The target is the head decoration protein.

Target sequence: MTPDQALASHRRMLAQAGSGAVLVRRYAGKGVSRAIVAEASALAKVTMYKPEQLVGGIVQGDRKAIVLVDPDAAVAPGQVALTAMLPLSNDDKLVISGREAAIQGVDDQARRIHGVLIALEIQVRG

Starting binder sequence: MREWSEREWRVYLKARRMEREFQQEDPEVVRIFWGLLAIADDDLELAERLMDEFYREWKEWRRRR

A model of the two together, with the target as the first chain:
């Protein structure tokens, strides 16, 4: 399987699951100087964690976002490609249905083919 | 642990059979496969459809190689 095949499969399956767009948002500065410095749109499936998954730093009410890393996705005016914001950190935010959620963890390792990142798995709170 | 329905077990065992084949032929695919099943969440009908579709695509790609 090639990275392009894995990407195409994920894109198709996210569409079948009724996935929508989310924003990845990065801030810079502190206090009153804190401002959005980058945003990227990406196709994502957002689900709840199952009870057996509520271990470690995952608590009830957290959500899991499976976020497609599509280097060919269209970039809206005023935004950047998601690939330009990688790696993400807990300082970044995910905007889901117009509401900002705090990133608690980012898995950018598990969904790779030949070292190419296909999708992120992001734990969010809020 | 929660008790699984007969359908949940059938779908899970089907997925494990596919996983064994992926592990033998293309181990990197295993993580992608389980990641795709996570997209279906609790929708077993969708999960079975997605894994069948993925397995078919993977077999077609391998046959043409």
């Amino acid at each position: 399987m090639t990275p392009d095949q894995a990407l195409a499969s994920h894109r198709r399956m996210l569409a079948q699951a009724g996935s929508g767009a989310v924003l990845v948002r990065r801030y810079a500065g502190k206090g009153v100087s804190r401002a959005i410095v980058a945003e990227a749109s990406a196709l994502a499936k957002v689900t709840m964690y199952k009870p057996e998954q509520l271990v470690g730093g995952i608590v009830q009410g957290d959500r899991k976002a499976i976020v497609l890393v599509d280097p060919d996705a269209a970039v809206a005016p005023g935004q950047v490609a998601l690939t330009a914001m990688l790696p993400l950190s807990n300082d970044d935010k995910l905007v889901i249905s117009g509401r900002e959620a705090a990133i608690q963890g980012v898995d950018d390792q598990a969904r790779r083919i030949h070292g190419v990142l296909i999708a992120l798995e992001i734990q969010v709170r809020g | 642990m929660r008790e699984w329905s007969e359908r949940e077990w059938r779908v899970y065992l089907k997925a494990r059979r596919m996983e064994r084949e992926f592990q033998q032929e293309d181990p990197e695919v295993v993580r992608i496969f389980w990641g795709l099943l996570a997209i279906a969440d609790d929708d077993l009908e969708l999960a079975e459809r997605l894994m069948d579709e993925f397995y078919r695509e993977w077999k077609e790609w391998r046959r043409r190689r």

All structures, and all judgments of whether a mutation strengthens, weakens or preserves binding, are computed rather than measured.

Trial 1 introduces W58F into helix 3 of the starting binder, which serves as the first template. W58 has no steady contact with the target. The W58F variant is predicted to be about as good a binder as the template, which is retained. F58 makes no steady contact either, so exchanging one aromatic ring for another probably matters little here, although contacts with target M1, S9 and R111 lapse elsewhere.

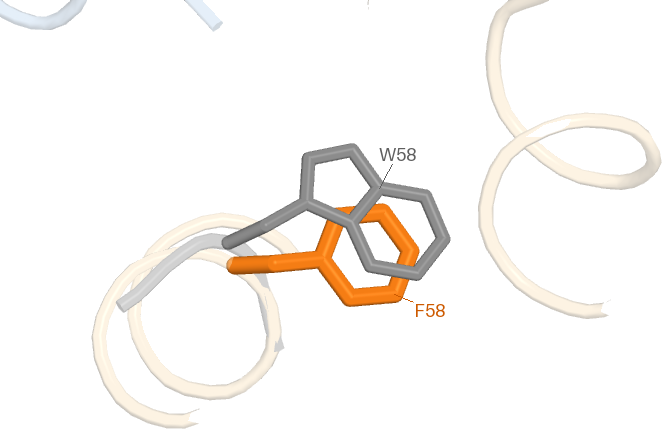
W58F, with no target residue near enough to draw; close-ups show the old side chain in gray, the new one in orange and target residues in blue. Here and below, any dashes link polar atoms that lie close in one sampled model; a bond that most other predictions lack is treated as absent in the text.

Trial 2 makes D26Q in a binder loop, where the aspartate hydrogen-bonds to the backbone of target M1. With D26Q, the complex is expected to be more stable, and the variant becomes the template. Q26 keeps the hydrogen bond and also rests against M1, probably because its longer side chain offers more surface. Binder W58 now reaches target M1 and binder I32 reaches target I118, while binder G35 loses a backbone hydrogen bond to target R111.

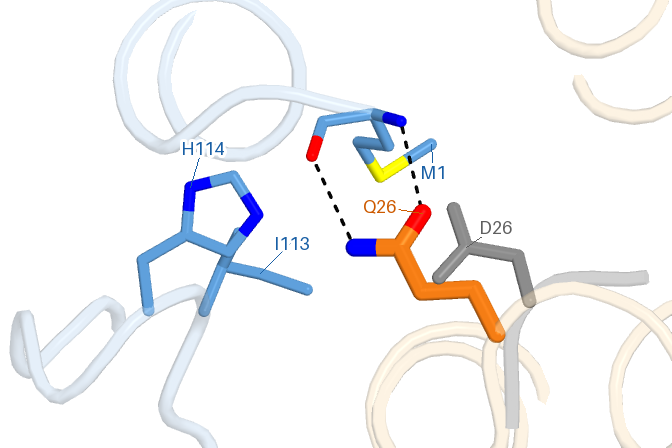
D26Q with target M1, I113 and H114.

Trial 3 tests Q26M, replacing the glutamine that both touches and hydrogen-bonds to target M1. The Q26M variant is dropped, as it is predicted to bind worse. M26 lies against target M1, I113 and H114 but forms no hydrogen bond, and binder V29 loses contact with M1. The polar link shared by aspartate and glutamine appears to be worth more than broader nonpolar contact.

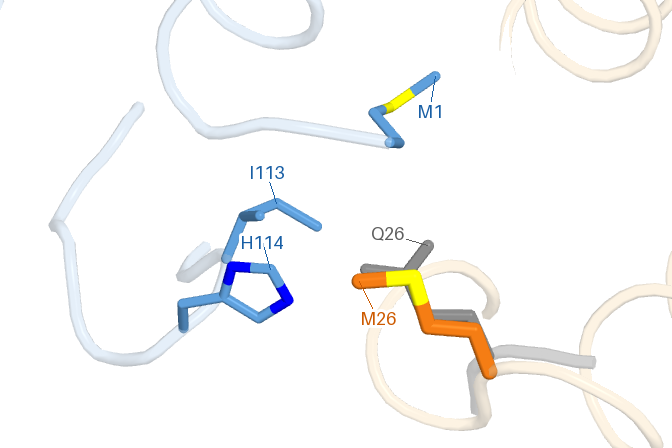
Q26M with target M1, I113 and H114.

Trial 4 combines E28R/E53N. In helix 2, E28 lies against target I113 and H114 and hydrogen-bonds to the H114 backbone; in helix 3, E53 hydrogen-bonds to target Q16. Set against the template, the variant is a far weaker binder in the prediction and is discarded. It cannot be placed reliably on the target, so its contacts are unknown. Charge reversal at 28 and shortening at 53 could each break a polar interaction, and their effects are not separated.

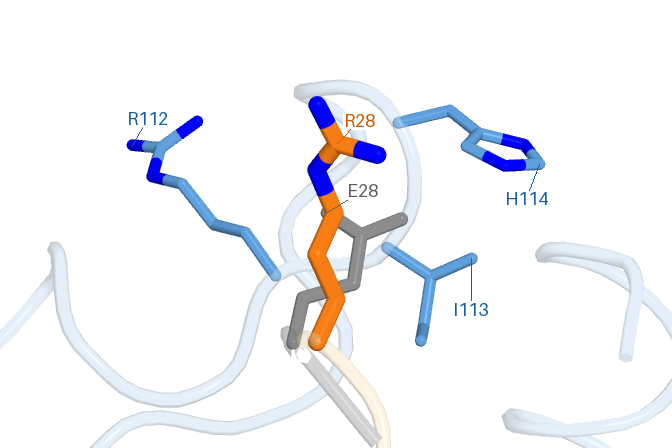
E28R with target R112, I113 and H114.

Trial 5 makes I39L in helix 2, where isoleucine sits against target L14, K45 and I66. Compared with the template, I39L produces roughly equivalent computed binding and is not carried forward. L39 keeps these partners and adds target M13. The patch seems to accept either branched aliphatic shape, with no evident benefit from the added contact.

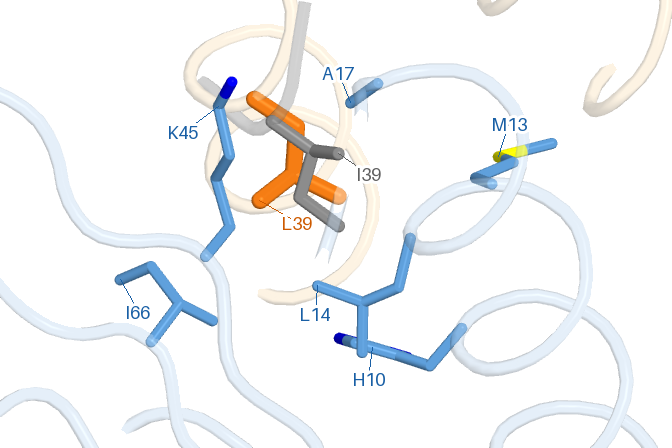
I39L with target M13, L14, K45, I66 and their neighbors.

Trial 6 pairs E28G/D41S. Binder E28 engages target I113 and H114, while the loop residue D41 touches target T47 and forms a salt bridge with target K50. The variant is predicted to be a much worse binder than the template and is set aside. No dependable bound arrangement emerges. Glycine removes the side chain at 28 and may loosen the helix. The loss of E28 is shared with trial 4, which suggests that it matters, but neither trial isolates it.

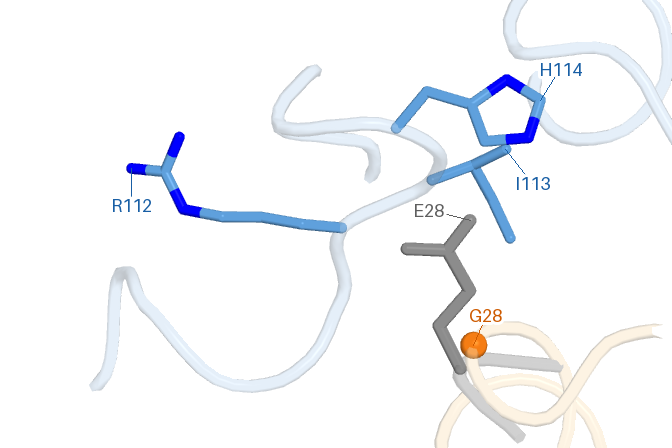
E28G with target R112, I113 and H114.

Trial 7 introduces D42G/R62L. The loop residue D42 forms a salt bridge with target K50, and R62 in helix 3 has no lasting target contact. If the binder acquires both, the modelled complex is more stable, and this variant becomes the template. Neither new residue engages the target steadily, and the salt bridge is gone, as is the contact of binder V29 with target M1. The contacts do not explain the gain.

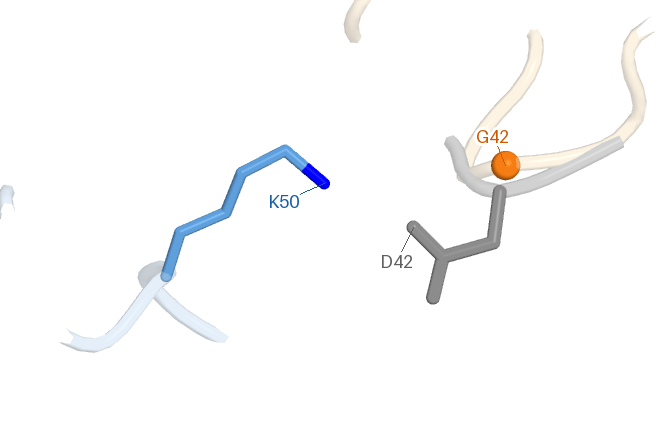
D42G with target K50.

Trial 8 tests D41S alone, in a template where D41 rests against target K45 and T47. The D41S variant is dropped: its predicted binding is worse. S41 only grazes those residues, probably because serine is shorter and lacks a negative charge to complement the lysine. This mutation may therefore account for part of the larger decline in trial 6, although the templates differ.

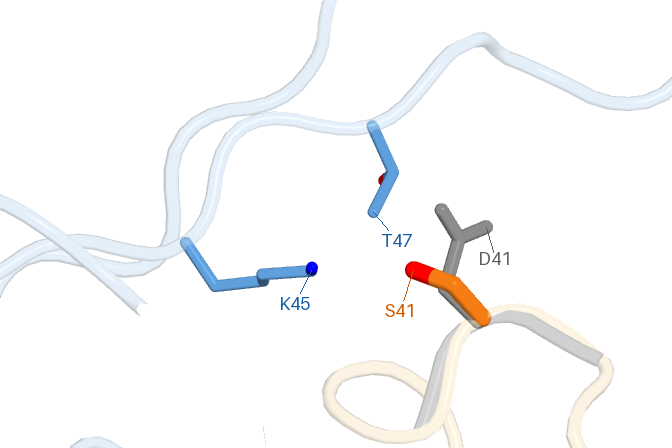
D41S with target K45 and T47.

Trial 9 makes F54R in helix 3, where the phenyl ring contacts target M1 and M13. Set against the template, the F54R variant is computed to be a weaker binder and is not kept. R54 still touches M13 and hydrogen-bonds to target S9 and Q16, but it lies close to target R12. Repulsion between the arginines, together with the loss of a ring suited to the methionines, probably outweighs the new bonds.

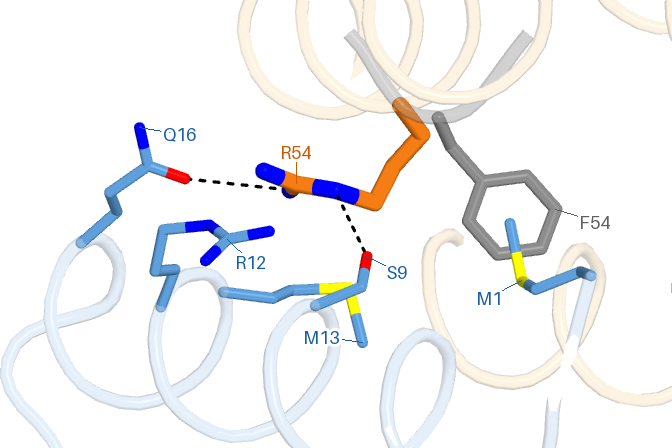
F54R with target M1, S9, R12, M13 and Q16.

Trial 10 combines G35T/A38E in helix 2. G35 only brushes target I66 and R111, and A38 is just within reach of target T47, K64 and I66. The pair produces tighter predicted binding than the template and is carried forward. T35 lies against R111 and hydrogen-bonds to it, E38 forms salt bridges with K64 and R111, and binder R31 also gains contact with R111. Engaging this basic patch apparently outweighs the nearness of E38 to target E121, though neither mutation can be credited alone.

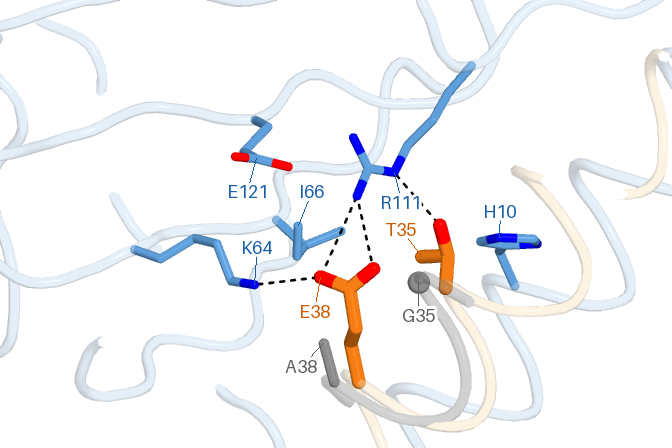
G35T/A38E with target H10, K64, I66, R111 and E121.

Trial 11 makes I32L in helix 2, where isoleucine sits among target H10, R111, I113 and I118. The I32L variant is predicted to be a better binder than the template and replaces it. L32 keeps these partners and adds a hydrogen bond from its backbone to H10. Binder L36 and F54 also gain contact with H10, and binder V29 with I113. Moving the side-chain branch farther from the backbone may let the helix settle more snugly.

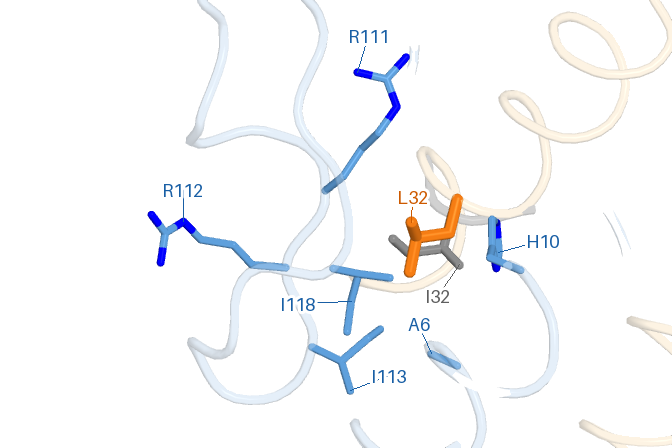
I32L with target H10, R111, I113, I118 and their neighbors.

Trial 12 introduces V29I/L32E in helix 2. V29 touches target I113, and L32 occupies the pocket lined by target H10, R111, I113 and I118. With these mutations, the complex is expected to be far less stable, and the template stands. I29 still touches I113. E32 hydrogen-bonds to H10 but loses R111 and I118, and the links from binder E28 to the target H114 backbone and from binder E53 to target R12 disappear. A charge in a largely nonpolar pocket is the likelier cause, although V29I is not tested separately.

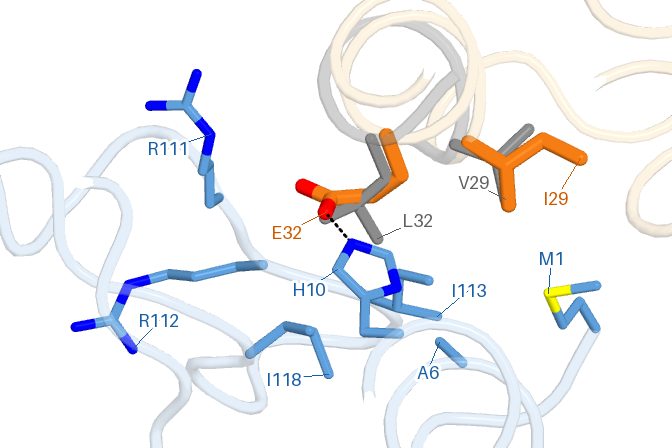
V29I/L32E with target residues including H10, R111, I113 and I118.

Trial 13 makes L50N in helix 3, where leucine lies against target M13 and Q16. The L50N variant is kept as the template, since it is predicted to bind better. N50 retains M13 and hydrogen-bonds to Q16, while binder E53 gives up its own bond to Q16. Binder I39 and L46 gain contact with target M13 and binder T35 with target H10, whereas binder F54 loses both partners. A small amide may suit the neighboring glutamine and let the helices repack around the methionine.

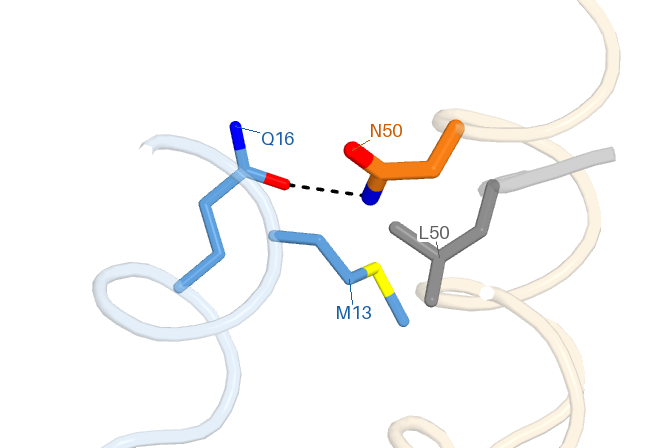
L50N with target M13 and Q16.

Trial 14 tests W58V in helix 3, where the tryptophan now contacts target M1. Against the template, the W58V variant is a weaker binder in the model and is discarded. V58 still touches M1, but binder Q26 loses both its packing and its hydrogen bond there, and binder E28 loses a hydrogen bond to target H114. A large ring may help hold the target's N-terminus beside Q26. That would fit the tolerance of phenylalanine in trial 1, though position 58 was then out of steady contact.

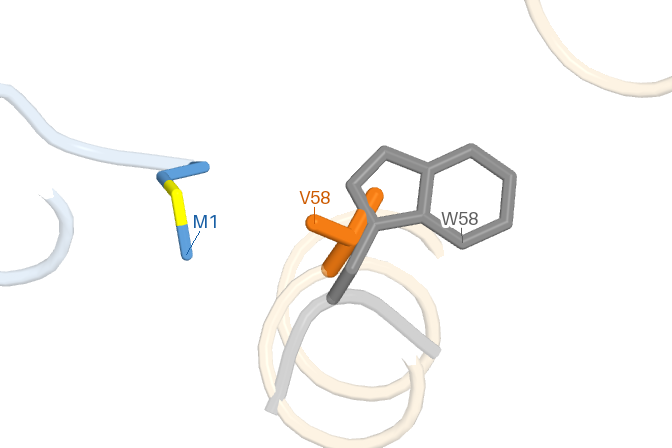
W58V with target M1.

Trial 15 pairs E38Y/D41N. E38 in helix 2 forms salt bridges with target K64 and R111, near target E121, and the loop residue D41 touches target K45 and T47. The pair produces about the same predicted binding as the template and is not adopted. Y38 hydrogen-bonds to T47 and lies across target T47, K64 and I66, while N41 keeps only K45. New packing and relief from repulsion by E121 may offset the lost salt bridges.

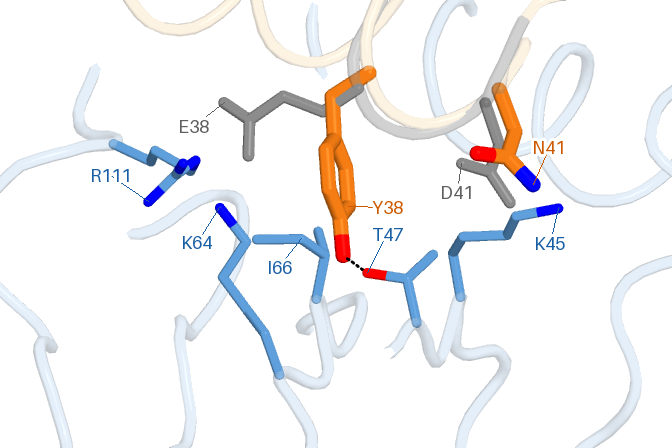
E38Y/D41N with target K45, T47, K64, I66 and R111.

Trial 16 makes L32Q, replacing the leucine held among target H10, R111, I113 and I118. The L32Q variant is computed to be a worse binder than the template, so leucine stays. Q32 hydrogen-bonds to H10 and the R111 backbone and still contacts R111, I113 and I118. These bonds probably do not repay the cost of stripping water from an amide, in keeping with the result for the variant carrying glutamate here.

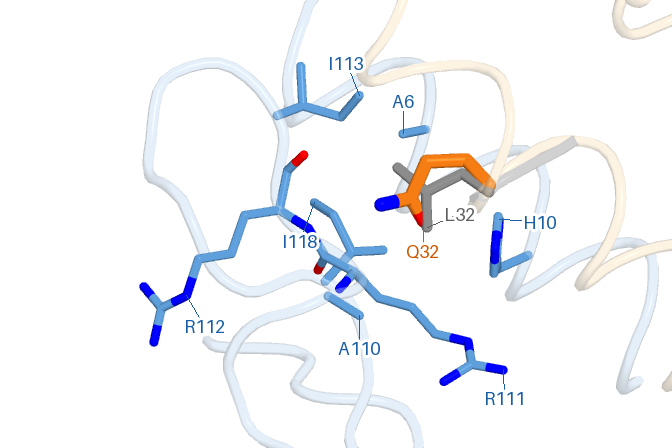
L32Q with target H10, R111, I113, I118 and their neighbors.

Trial 17 introduces E57D in helix 3, where glutamate forms a salt bridge with target R12. With E57D, the complex is expected to be about as stable as before, and the template is unchanged. D57 preserves the salt bridge and its backbone hydrogen-bonds to target Q5, while binder F54 loses contact with target S9. Side-chain length seems to matter little so long as the charge still reaches R12.

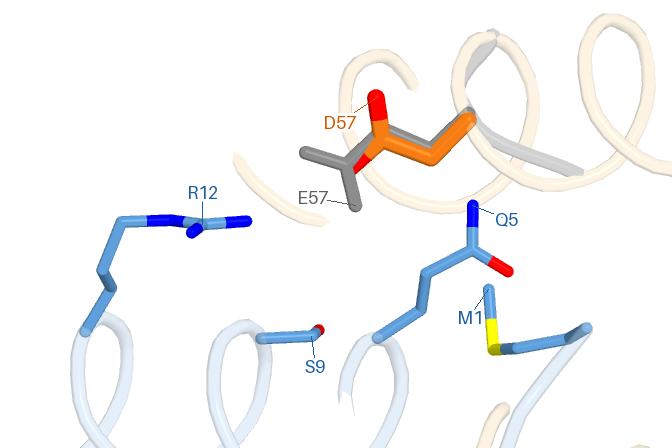
E57D with target M1, Q5, S9 and R12.

Trial 18 combines L32Q/D41S. L32 fills the pocket at target H10, R111, I113 and I118, and D41 rests on target K45 and T47. The variant is dropped, being predicted to bind worse than the template. Q32 touches the same pocket residues and hydrogen-bonds to H10, while S41 scarcely reaches K45 and T47. Each mutation is unfavorable alone, so a buried polar group and a loosened loop contact probably both contribute.

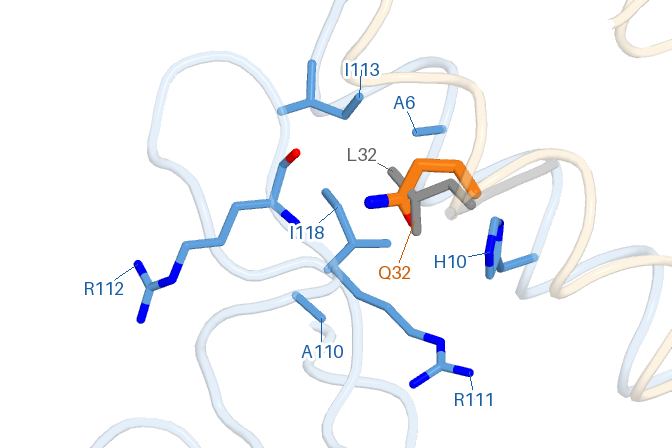
L32Q with target residues including H10, R111, I113 and I118.

Trial 19 makes R31F/L36W in helix 2. R31 lies against target A110 and R111, despite sharing the latter's charge, and L36 contacts target H10 and M13. Set against the template, the variant is predicted to be a far weaker binder and is rejected. F31 keeps only A110 and W36 only M13. Binder E28 also loses a hydrogen bond to target H114, and binder L46 loses contact with M13. The rings may be too bulky for helix 2 to seat closely, but their separate effects are unknown.

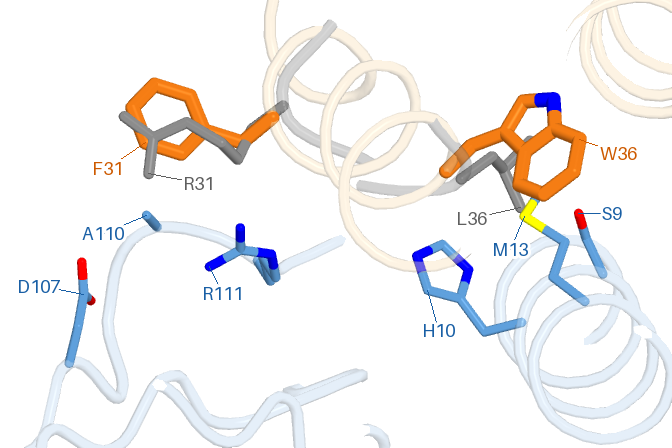
R31F/L36W with target S9, H10, M13, D107, A110 and R111.

The best design overall is the template established in trial 13. It carries D26Q/I32L/G35T/A38E/D42G/L50N/R62L, has a confidently modelled interface, and is predicted to bind far better than the starting binder.

Final binder sequence: MREWSEREWRVYLKARRMEREFQQEQPEVVRLFWTLLEIADGDLELAERNMDEFYREWKEWLRRR

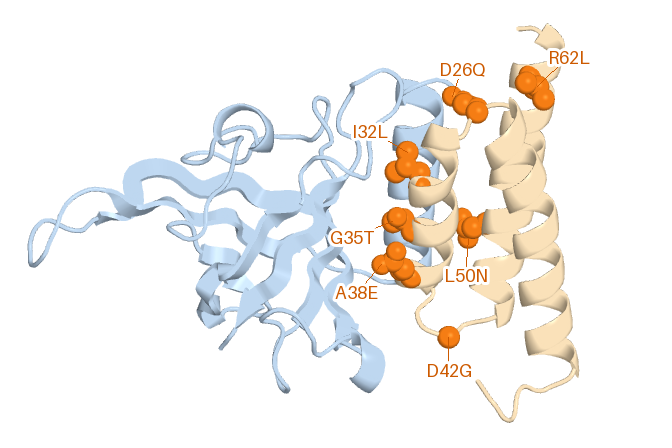
The final complex, with the target in pale blue, the binder in pale orange and the side chains that differ from the start as orange spheres.

For this target, the predictions favor a binder with an aliphatic center bordered by matched polar groups. On helix 2, leucine at 32 is the preferred fit among target H10, R111, I113 and I118. Binder L36 and either isoleucine or leucine at 39 extend the nonpolar surface over target M13, L14 and I66. Threonine at 35 and glutamate at 38 are favored as a pair against target K64 and R111, although tyrosine at 38 with asparagine at 41 does about as well. In the loops, glutamine at 26 both touches and hydrogen-bonds to target M1, and aspartate at 41 reaches target K45 and T47, whereas the salt bridge from 42 appears dispensable. On helix 3, the predictions favor asparagine at 50 beside target Q16 and aromatic rings at 54 and 58 around target M1, and accept either acidic residue at 57 facing target R12.

The predictions disfavor polar or charged side chains at binder position 32, arginine at 54, methionine at 26, and smaller replacements such as serine at 41 or valine at 58. On the evidence of paired mutations only, they also argue for keeping binder E28 against target I113 and H114, and against placing bulky rings at 31 and 36 together.